# Nanobody variants against a PqqD family chaperone

This site on a lasso peptide biosynthesis PqqD family chaperone posed a problem of mixed chemistry. Its helices presented nonpolar side chains among glutamates, and the neighboring strands added tyrosines and polar backbone groups. A binder has to cover such a surface without stripping water from charged or polar groups that it cannot pair.

Target sequence: MIRKQNISLHHTIVQGKGNIVSNMDGEKVMLSIQNGKYYNLGEMGGTIWDFIENPTSVTQLVAALISEYEVEQSTCEEQVISFLELLLEENLVEIVEGRNK

Starting nanobody (VHH) sequence: DVQLVESGGGLVQPGGSLRLSCAASGRTFSLSVMGWFRQAPGKEREFIGAIEGFPGFTRYAVSEKGRFTISRDNSKNTLYLQMNSLRPEDTAVYYCAAGKGIYLLDIPENYDYWGQGTLVTVSS

Computed backbone of the complex, before any changes:
Amino acid sequence: MIRKQNISLHHTIVQGKGNIVSNMDGEKVMLSIQNGKYYNLGEMGGTIWDFIENPTSVTQLVAALISEYEVEQSTCEEQVISFLELLLEENLVEIVEGRNK
Amino acid sequence: DVQLVESGGGLVQPGGSLRLSCAASGRTFSLSVMGWFRQAPGKEREFIGAIEGFPGFTRYAVSEKGRFTISRDNSKNTLYLQMNSLRPEDTAVYYCAAGKGIYLLDIPENYDYWGQGTLVTVSS
């Protein structure tokens, strides 16, 4: 049986630790020491990465991206969630349990 | 699933221009990175460049900077490669590919979907 963890708008996401990041021509390239892999997050992915340096809800992240890129709400939500799920599968980000009520 | 179909290849003279198209169908064309590769006879596939499905930023191989332009029309689900100042060494089969956007882009194994290719011949 395979369990897959899905990300939702209400989740709070933060960068995982132990990654070395470089900005190359507006693209963010990352080495995960734990995974022994290189990643290219690109420009949008690099922007998302920067936003989640501190715990940030997916809703807040989407709002910030819409402000910056003039993109449609539903498209942005779908794309951000998909991207964050890829990072989660690689153990590059963490879901932080909510603290506020 | 995603299906990719390239078109627009053909014979062109050195110094000429050609526009390739890649028609995408399926659910993930707006969710993935799409890229162009080429393969000349007897050589490995070579990365040309890629475009993110959202919001559409482009990334090019250093060697192809300045002559080739990648663009994407999401309303038509079509990826384009505009090639200018073509040279005989640009002769190759050109492939459209689609994959996830967090891996190294110049590694063909990181792309999940591939078109059948379109032949470009640059000859005087």

Residues are numbered sequentially along each chain, not by an antibody scheme. Nothing was measured in the lab: all structures were predicted, and each effect was judged from the computed interface. Each design was made from the running best and compared with it, beginning with the starting nanobody.

## Design 1: Ile102Leu

The Ile102Leu variant was predicted to bind less strongly than the starting nanobody and was set aside. In the binder's CDR3, Ile102 had packed against target Phe83, Leu86 and Leu87 while its backbone hydrogen-bonded to that of target Asn40. The variant could not be placed reliably on the target. Leucine is similarly nonpolar but branches one carbon farther out, so side-chain shape probably mattered here.

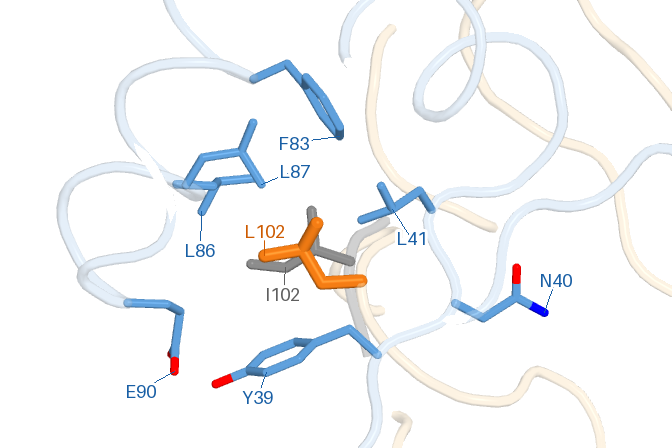
Ile102Leu, with the old side chain in gray, the new one in orange and target residues, including Asn40, Phe83, Leu86 and Leu87, in blue. These views use one predicted model apiece and draw its polar contacts as dashes; the discussion ignores those that don't recur across predictions.

## Design 2: Tyr103Asp

Introducing Tyr103Asp into the binder decreased its predicted affinity, so tyrosine stayed. This CDR3 residue had rested against target Tyr39 and hydrogen-bonded to target Glu90. No dependable complex emerged with aspartate, which lacks the ring and would bring a negative charge toward Glu90. Either change could account for the loss.

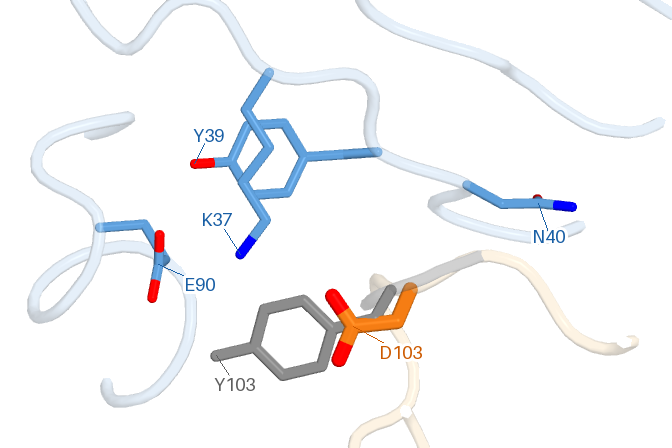
Tyr103Asp beside target Lys37, Tyr39, Asn40 and Glu90.

## Design 3: Gly99Asn

With Gly99Asn, modelled binding came out weaker than for the running best, and the mutation was dropped. Gly99 in CDR3 had no stable contact with the target, and the variant's placement was uncertain, so contacts did not explain the result. The loop may have needed glycine's small size or unusual backbone freedom.

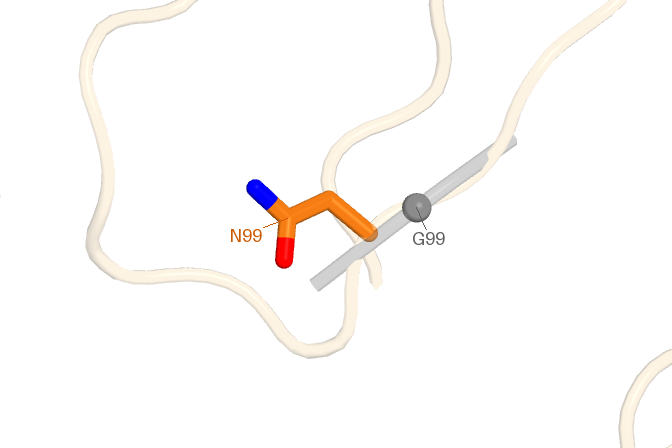
Gly99Asn, with no target residue near enough to be drawn.

## Design 4: Ile102Glu

The Ile102Glu variant was expected to bind less strongly and was not kept. Its model gave no trustworthy replacement for isoleucine's contacts with target Phe83, Leu86 and Leu87. Burying a carboxylate on that nonpolar patch would probably cost hydration with little in return.

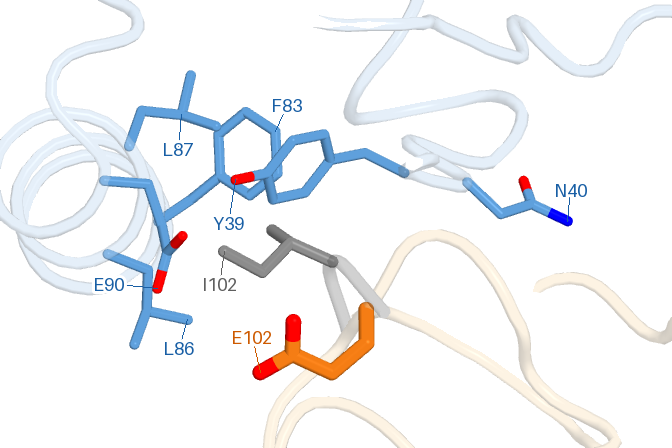
Ile102Glu laid onto the earlier design's pose, with target Asn40, Phe83, Leu86, Leu87 and Glu90.

## Design 5: Ile102Pro

Introducing Ile102Pro lowered the binder's computed affinity, and isoleucine was retained. The variant's binding geometry was unresolved. Proline has no amide hydrogen and restricts the backbone, so it could have disturbed both the pairing with target Asn40 and the packing on the helix. Taken together, the replacements suggested that isoleucine's particular shape and nonpolar character suited this position.

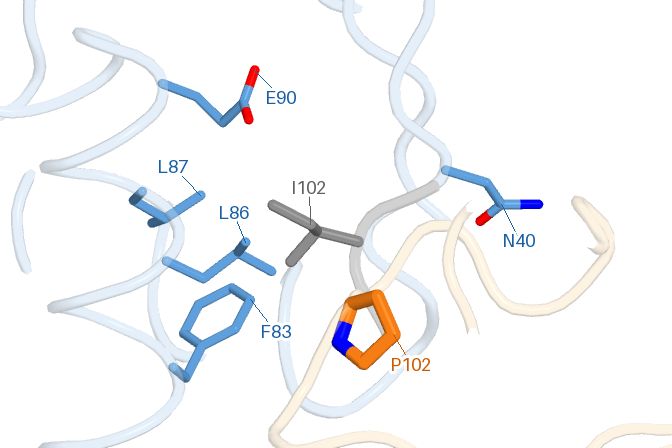
Ile102Pro among target Asn40, Phe83, Leu86, Leu87 and Glu90.

## Design 6: Phe54Tyr

With Phe54Tyr, predicted binding was weaker than for the running best, which stayed in place. Phe54 in CDR2 had nestled among target Met44, Val71, Thr75, Cys76 and Gln79, whereas the variant had no convincing bound arrangement. Tyrosine adds only a hydroxyl, which may have lacked room or a hydrogen-bond partner in this partly nonpolar environment.

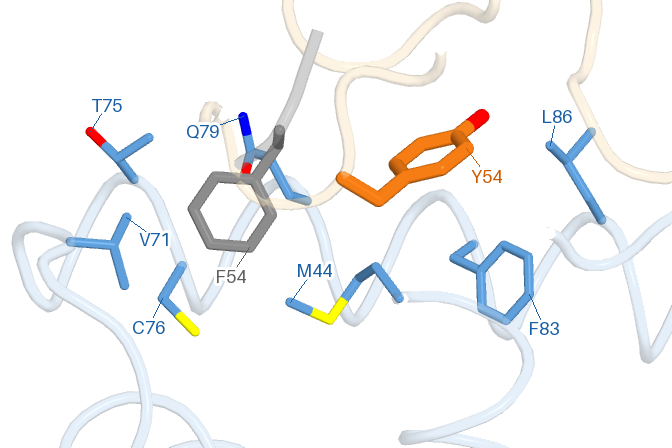
Phe54Tyr with target residues including Met44, Val71, Thr75, Cys76 and Gln79.

## Design 7: Glu52Val

The Glu52Val variant was predicted to bind less strongly and was discarded. Glu52 in CDR2 had formed a hydrogen bond to the backbone of target Glu43. Valine's side chain cannot make that bond, which offered a plausible explanation, although the variant's complex was too uncertain to confirm it.

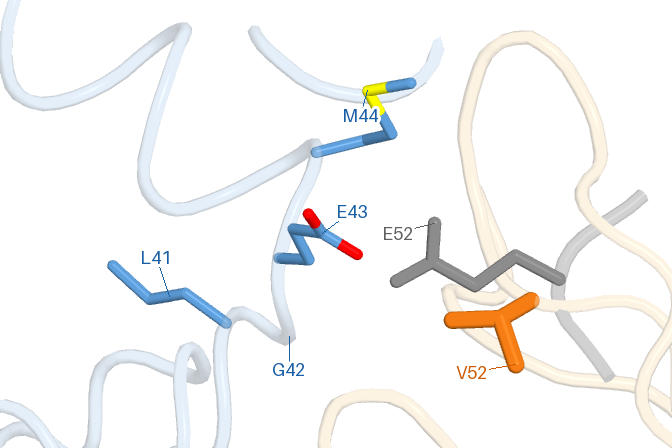
Glu52Val next to target Leu41, Gly42, Glu43 and Met44.

## Design 8: Phe57Ser

Introducing Phe57Ser into the binder increased its predicted affinity, and this design became the running best. Phe57 in CDR2 had lain against target Glu43, Met44 and Tyr69. Serine gave up that packing and hydrogen-bonded to Glu43. A small hydroxyl-bearing side chain was probably a better neighbor for the carboxylate than a bulky ring, even though it covered less surface.

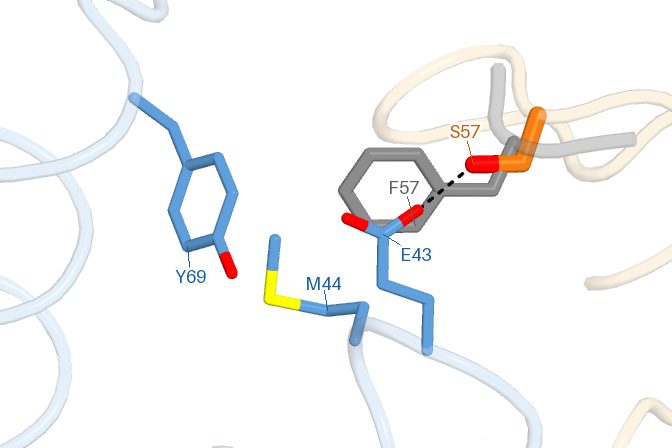
Phe57Ser beside target Glu43, Met44 and Tyr69.

## Design 9: Gly101Leu

With Gly101Leu, computed binding came out far weaker than for the running best, so it was not adopted. Gly101 in CDR3 had only grazed target Asn40, Leu41 and Leu86, and the variant could not be positioned with confidence. With the loop already so near the target, a long, branched side chain may have crowded the interface and displaced neighboring Ile102 of the binder.

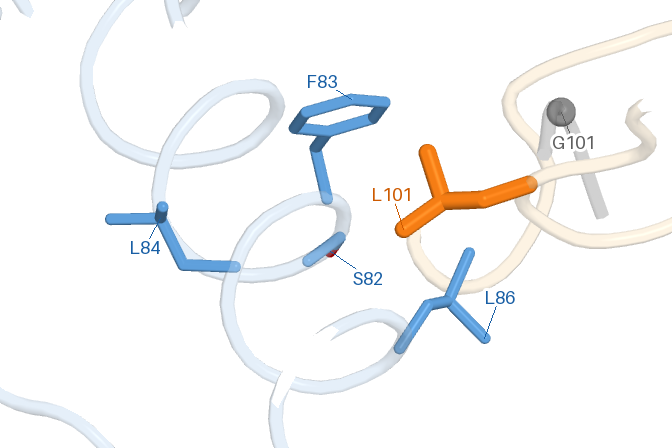
Gly101Leu laid onto the earlier design's pose, with target Ser82, Phe83, Leu84 and Leu86.

## Design 10: Tyr103Asp

The Tyr103Asp variant, now made with Ser57 present, was expected to bind far less strongly and was again rejected. In the running best, Tyr103 packed against target Tyr39 and Glu90 and hydrogen-bonded to the latter. The aspartate complex was once more unreliable, consistent with lost ring packing and charge repulsion in both backgrounds.

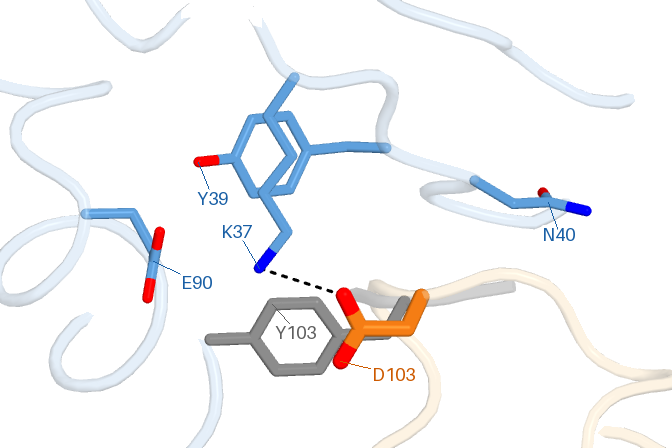
Tyr103Asp with target Lys37, Tyr39, Asn40 and Glu90.

## Design 11: Leu104Gly

Introducing Leu104Gly greatly decreased the binder's modelled affinity, and leucine stayed. Leu104 in CDR3 only brushed target Asn40 in the running best, though it had packed against target Tyr38 in the starting design. The variant had no well-defined placement. Such light contact did not explain so large a loss, but glycine may have loosened the loop that presented Ile102 and Tyr103.

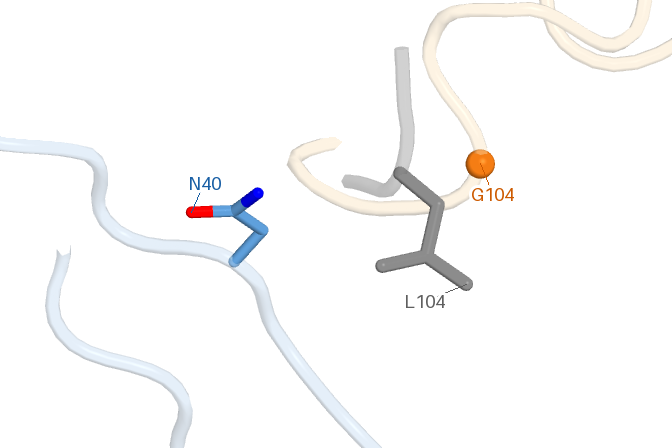
Leu104Gly near target Asn40.

## Design 12: Leu31His

With Leu31His, predicted binding came out about equal to the running best, and the mutation was not carried forward. Leu31 in CDR1 had made only glancing contact with target Gln79, while histidine settled against target Phe83. The new contact brought no clear benefit, perhaps because partly burying a polar ring offset it.

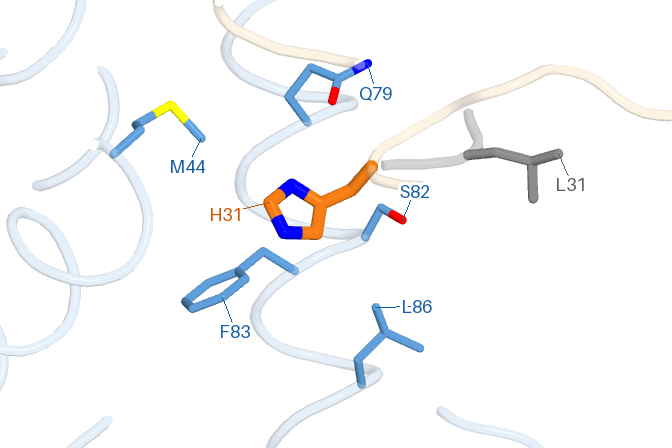
Leu31His with target Met44, Gln79, Ser82, Phe83 and Leu86.

## Design 13: Lys100Arg

The Lys100Arg variant was predicted to bind about as strongly as the running best, which kept its lysine. Both residues leaned on target Leu86 from this CDR3 position. Each has a positive charge at the end of a hydrocarbon stretch, and the form of the charged tip apparently mattered little.

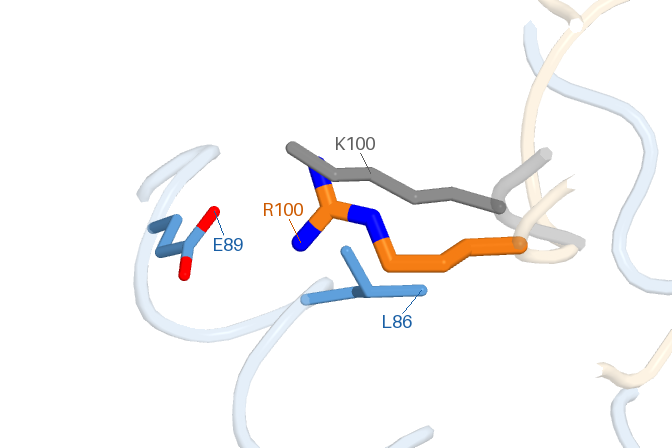
Lys100Arg beside target Leu86 and Glu89.

## Design 14: Glu52Ala

Introducing Glu52Ala reduced the binder's computed affinity, so glutamate was retained. In the running best, Glu52 lightly touched target Gly42, Glu43 and Met44. Alanine made no persistent contact, and the hydrogen bond from binder Ser57 to target Glu43 also disappeared. Together with Glu52Val, this suggested that glutamate supported a local polar arrangement that small nonpolar residues could not.

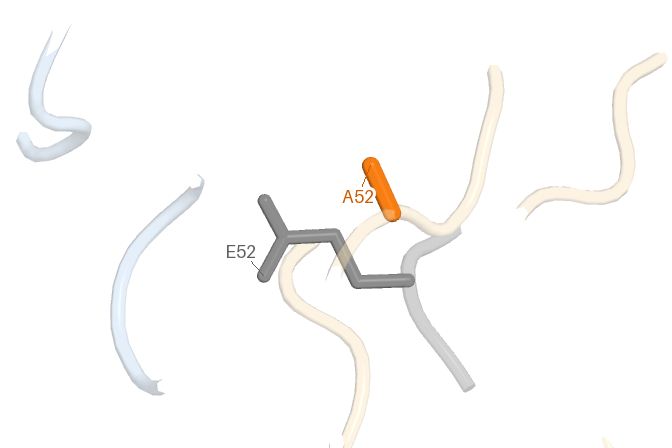
Glu52Ala, with the old binder laid onto the new pose and no target residue near enough to be drawn.

## Design 15: Leu105Arg

With Leu105Arg, modelled binding came out stronger, and the mutation joined Phe57Ser in the running best. Leu105 in CDR3 had not engaged the target consistently. Arginine packed against target Asn40 and hydrogen-bonded to its backbone. Its length and hydrogen-bond donors probably let it reinforce the strand already paired with binder Ile102.

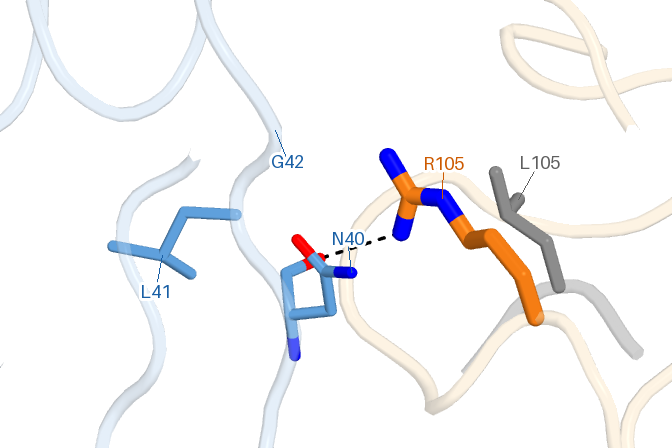
Leu105Arg alongside target Asn40, Leu41 and Gly42.

## Design 16: Gly101Pro

The Gly101Pro variant was predicted to bind more strongly and became the running best. Glycine had skimmed target Asn40, Leu41, Phe83 and Leu86, whereas proline packed against Phe83 and Leu86. Unlike the leucine tried here earlier, proline folds its side chain back onto the backbone. It probably filled a shallow space without crowding it, and may also have stiffened CDR3 in a suitable shape.

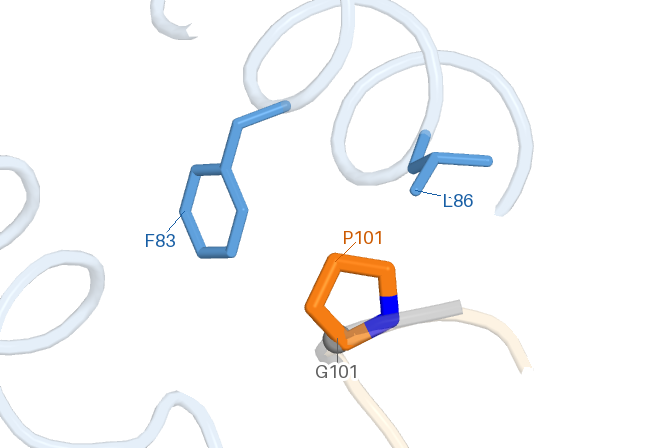
Gly101Pro next to target Phe83 and Leu86.

## Design 17: Phe54Ile

Introducing Phe54Ile left the binder's predicted affinity essentially unchanged, and phenylalanine remained. Isoleucine preserved this CDR2 position's packing with target Met44 and Gln79 but lost that with Val71. Read alongside Phe54Tyr, this suggested that nonpolar character mattered more here than an aromatic ring.

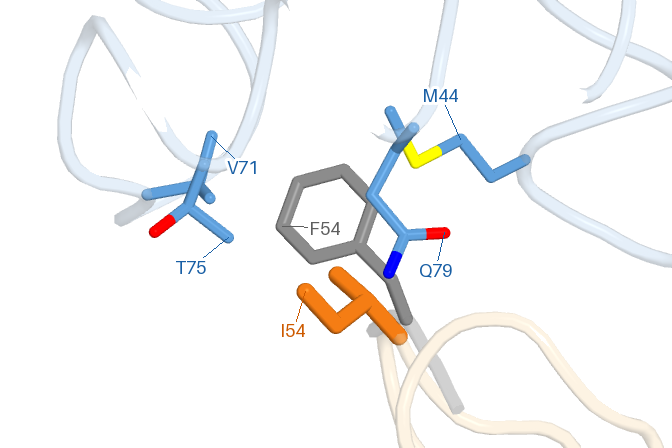
Phe54Ile among target Met44, Val71, Thr75 and Gln79.

## The best design

The best design overall was design 16, carrying Phe57Ser, Gly101Pro and Leu105Arg. It was predicted to bind far better than the starting nanobody, and its interface was modelled with confidence.

Final sequence: DVQLVESGGGLVQPGGSLRLSCAASGRTFSLSVMGWFRQAPGKEREFIGAIEGFPGSTRYAVSEKGRFTISRDNSKNTLYLQMNSLRPEDTAVYYCAAGKPIYLRDIPENYDYWGQGTLVTVSS

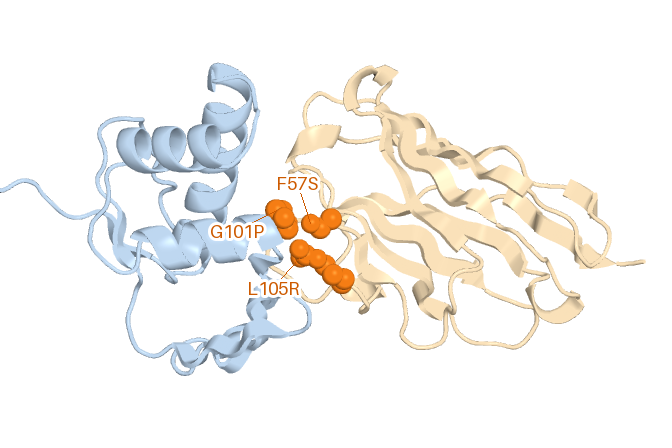
The whole final complex, with the target in pale blue, the binder in pale orange and the side chains that differ from the start as orange spheres.

## What this target wants from a binder

The predictions favored a CDR3 that bridged the target's Asn40 strand and the helix bearing Phe83 and Leu86. Binder Ile102 supplied both backbone pairing and nonpolar packing, flanked by compact Pro101 on the helix and by Tyr103, whose ring and hydroxyl met target Tyr39 and Glu90. Binder Arg105 added a long hydrogen-bond donor for the strand. Gly99 and Leu104 were worth preserving, possibly for loop shape, while position 100 accepted lysine or arginine.

In CDR2, the predictions favored a nonpolar residue at 54 against target Met44, with Glu52 and Ser57 hydrogen-bonding to target Glu43. The final model also had binder Pro55 against target Met44 and Tyr69, binder Arg59 in a salt bridge with target Glu27, and the backbone of CDR1 Ser30 hydrogen-bonded to target Gln79, though none of these positions was varied. Binder position 31 tolerated leucine or histidine.

The predictions disfavored acidic residues at binder positions 102 and 103, leucine or proline at 102, leucine at 101, asparagine at 99, glycine at 104, tyrosine at 54, and valine or alanine at 52. Overall they favored closely fitted nonpolar side chains on the target's nonpolar patches, and hydrogen-bond partners for its glutamates and exposed backbone.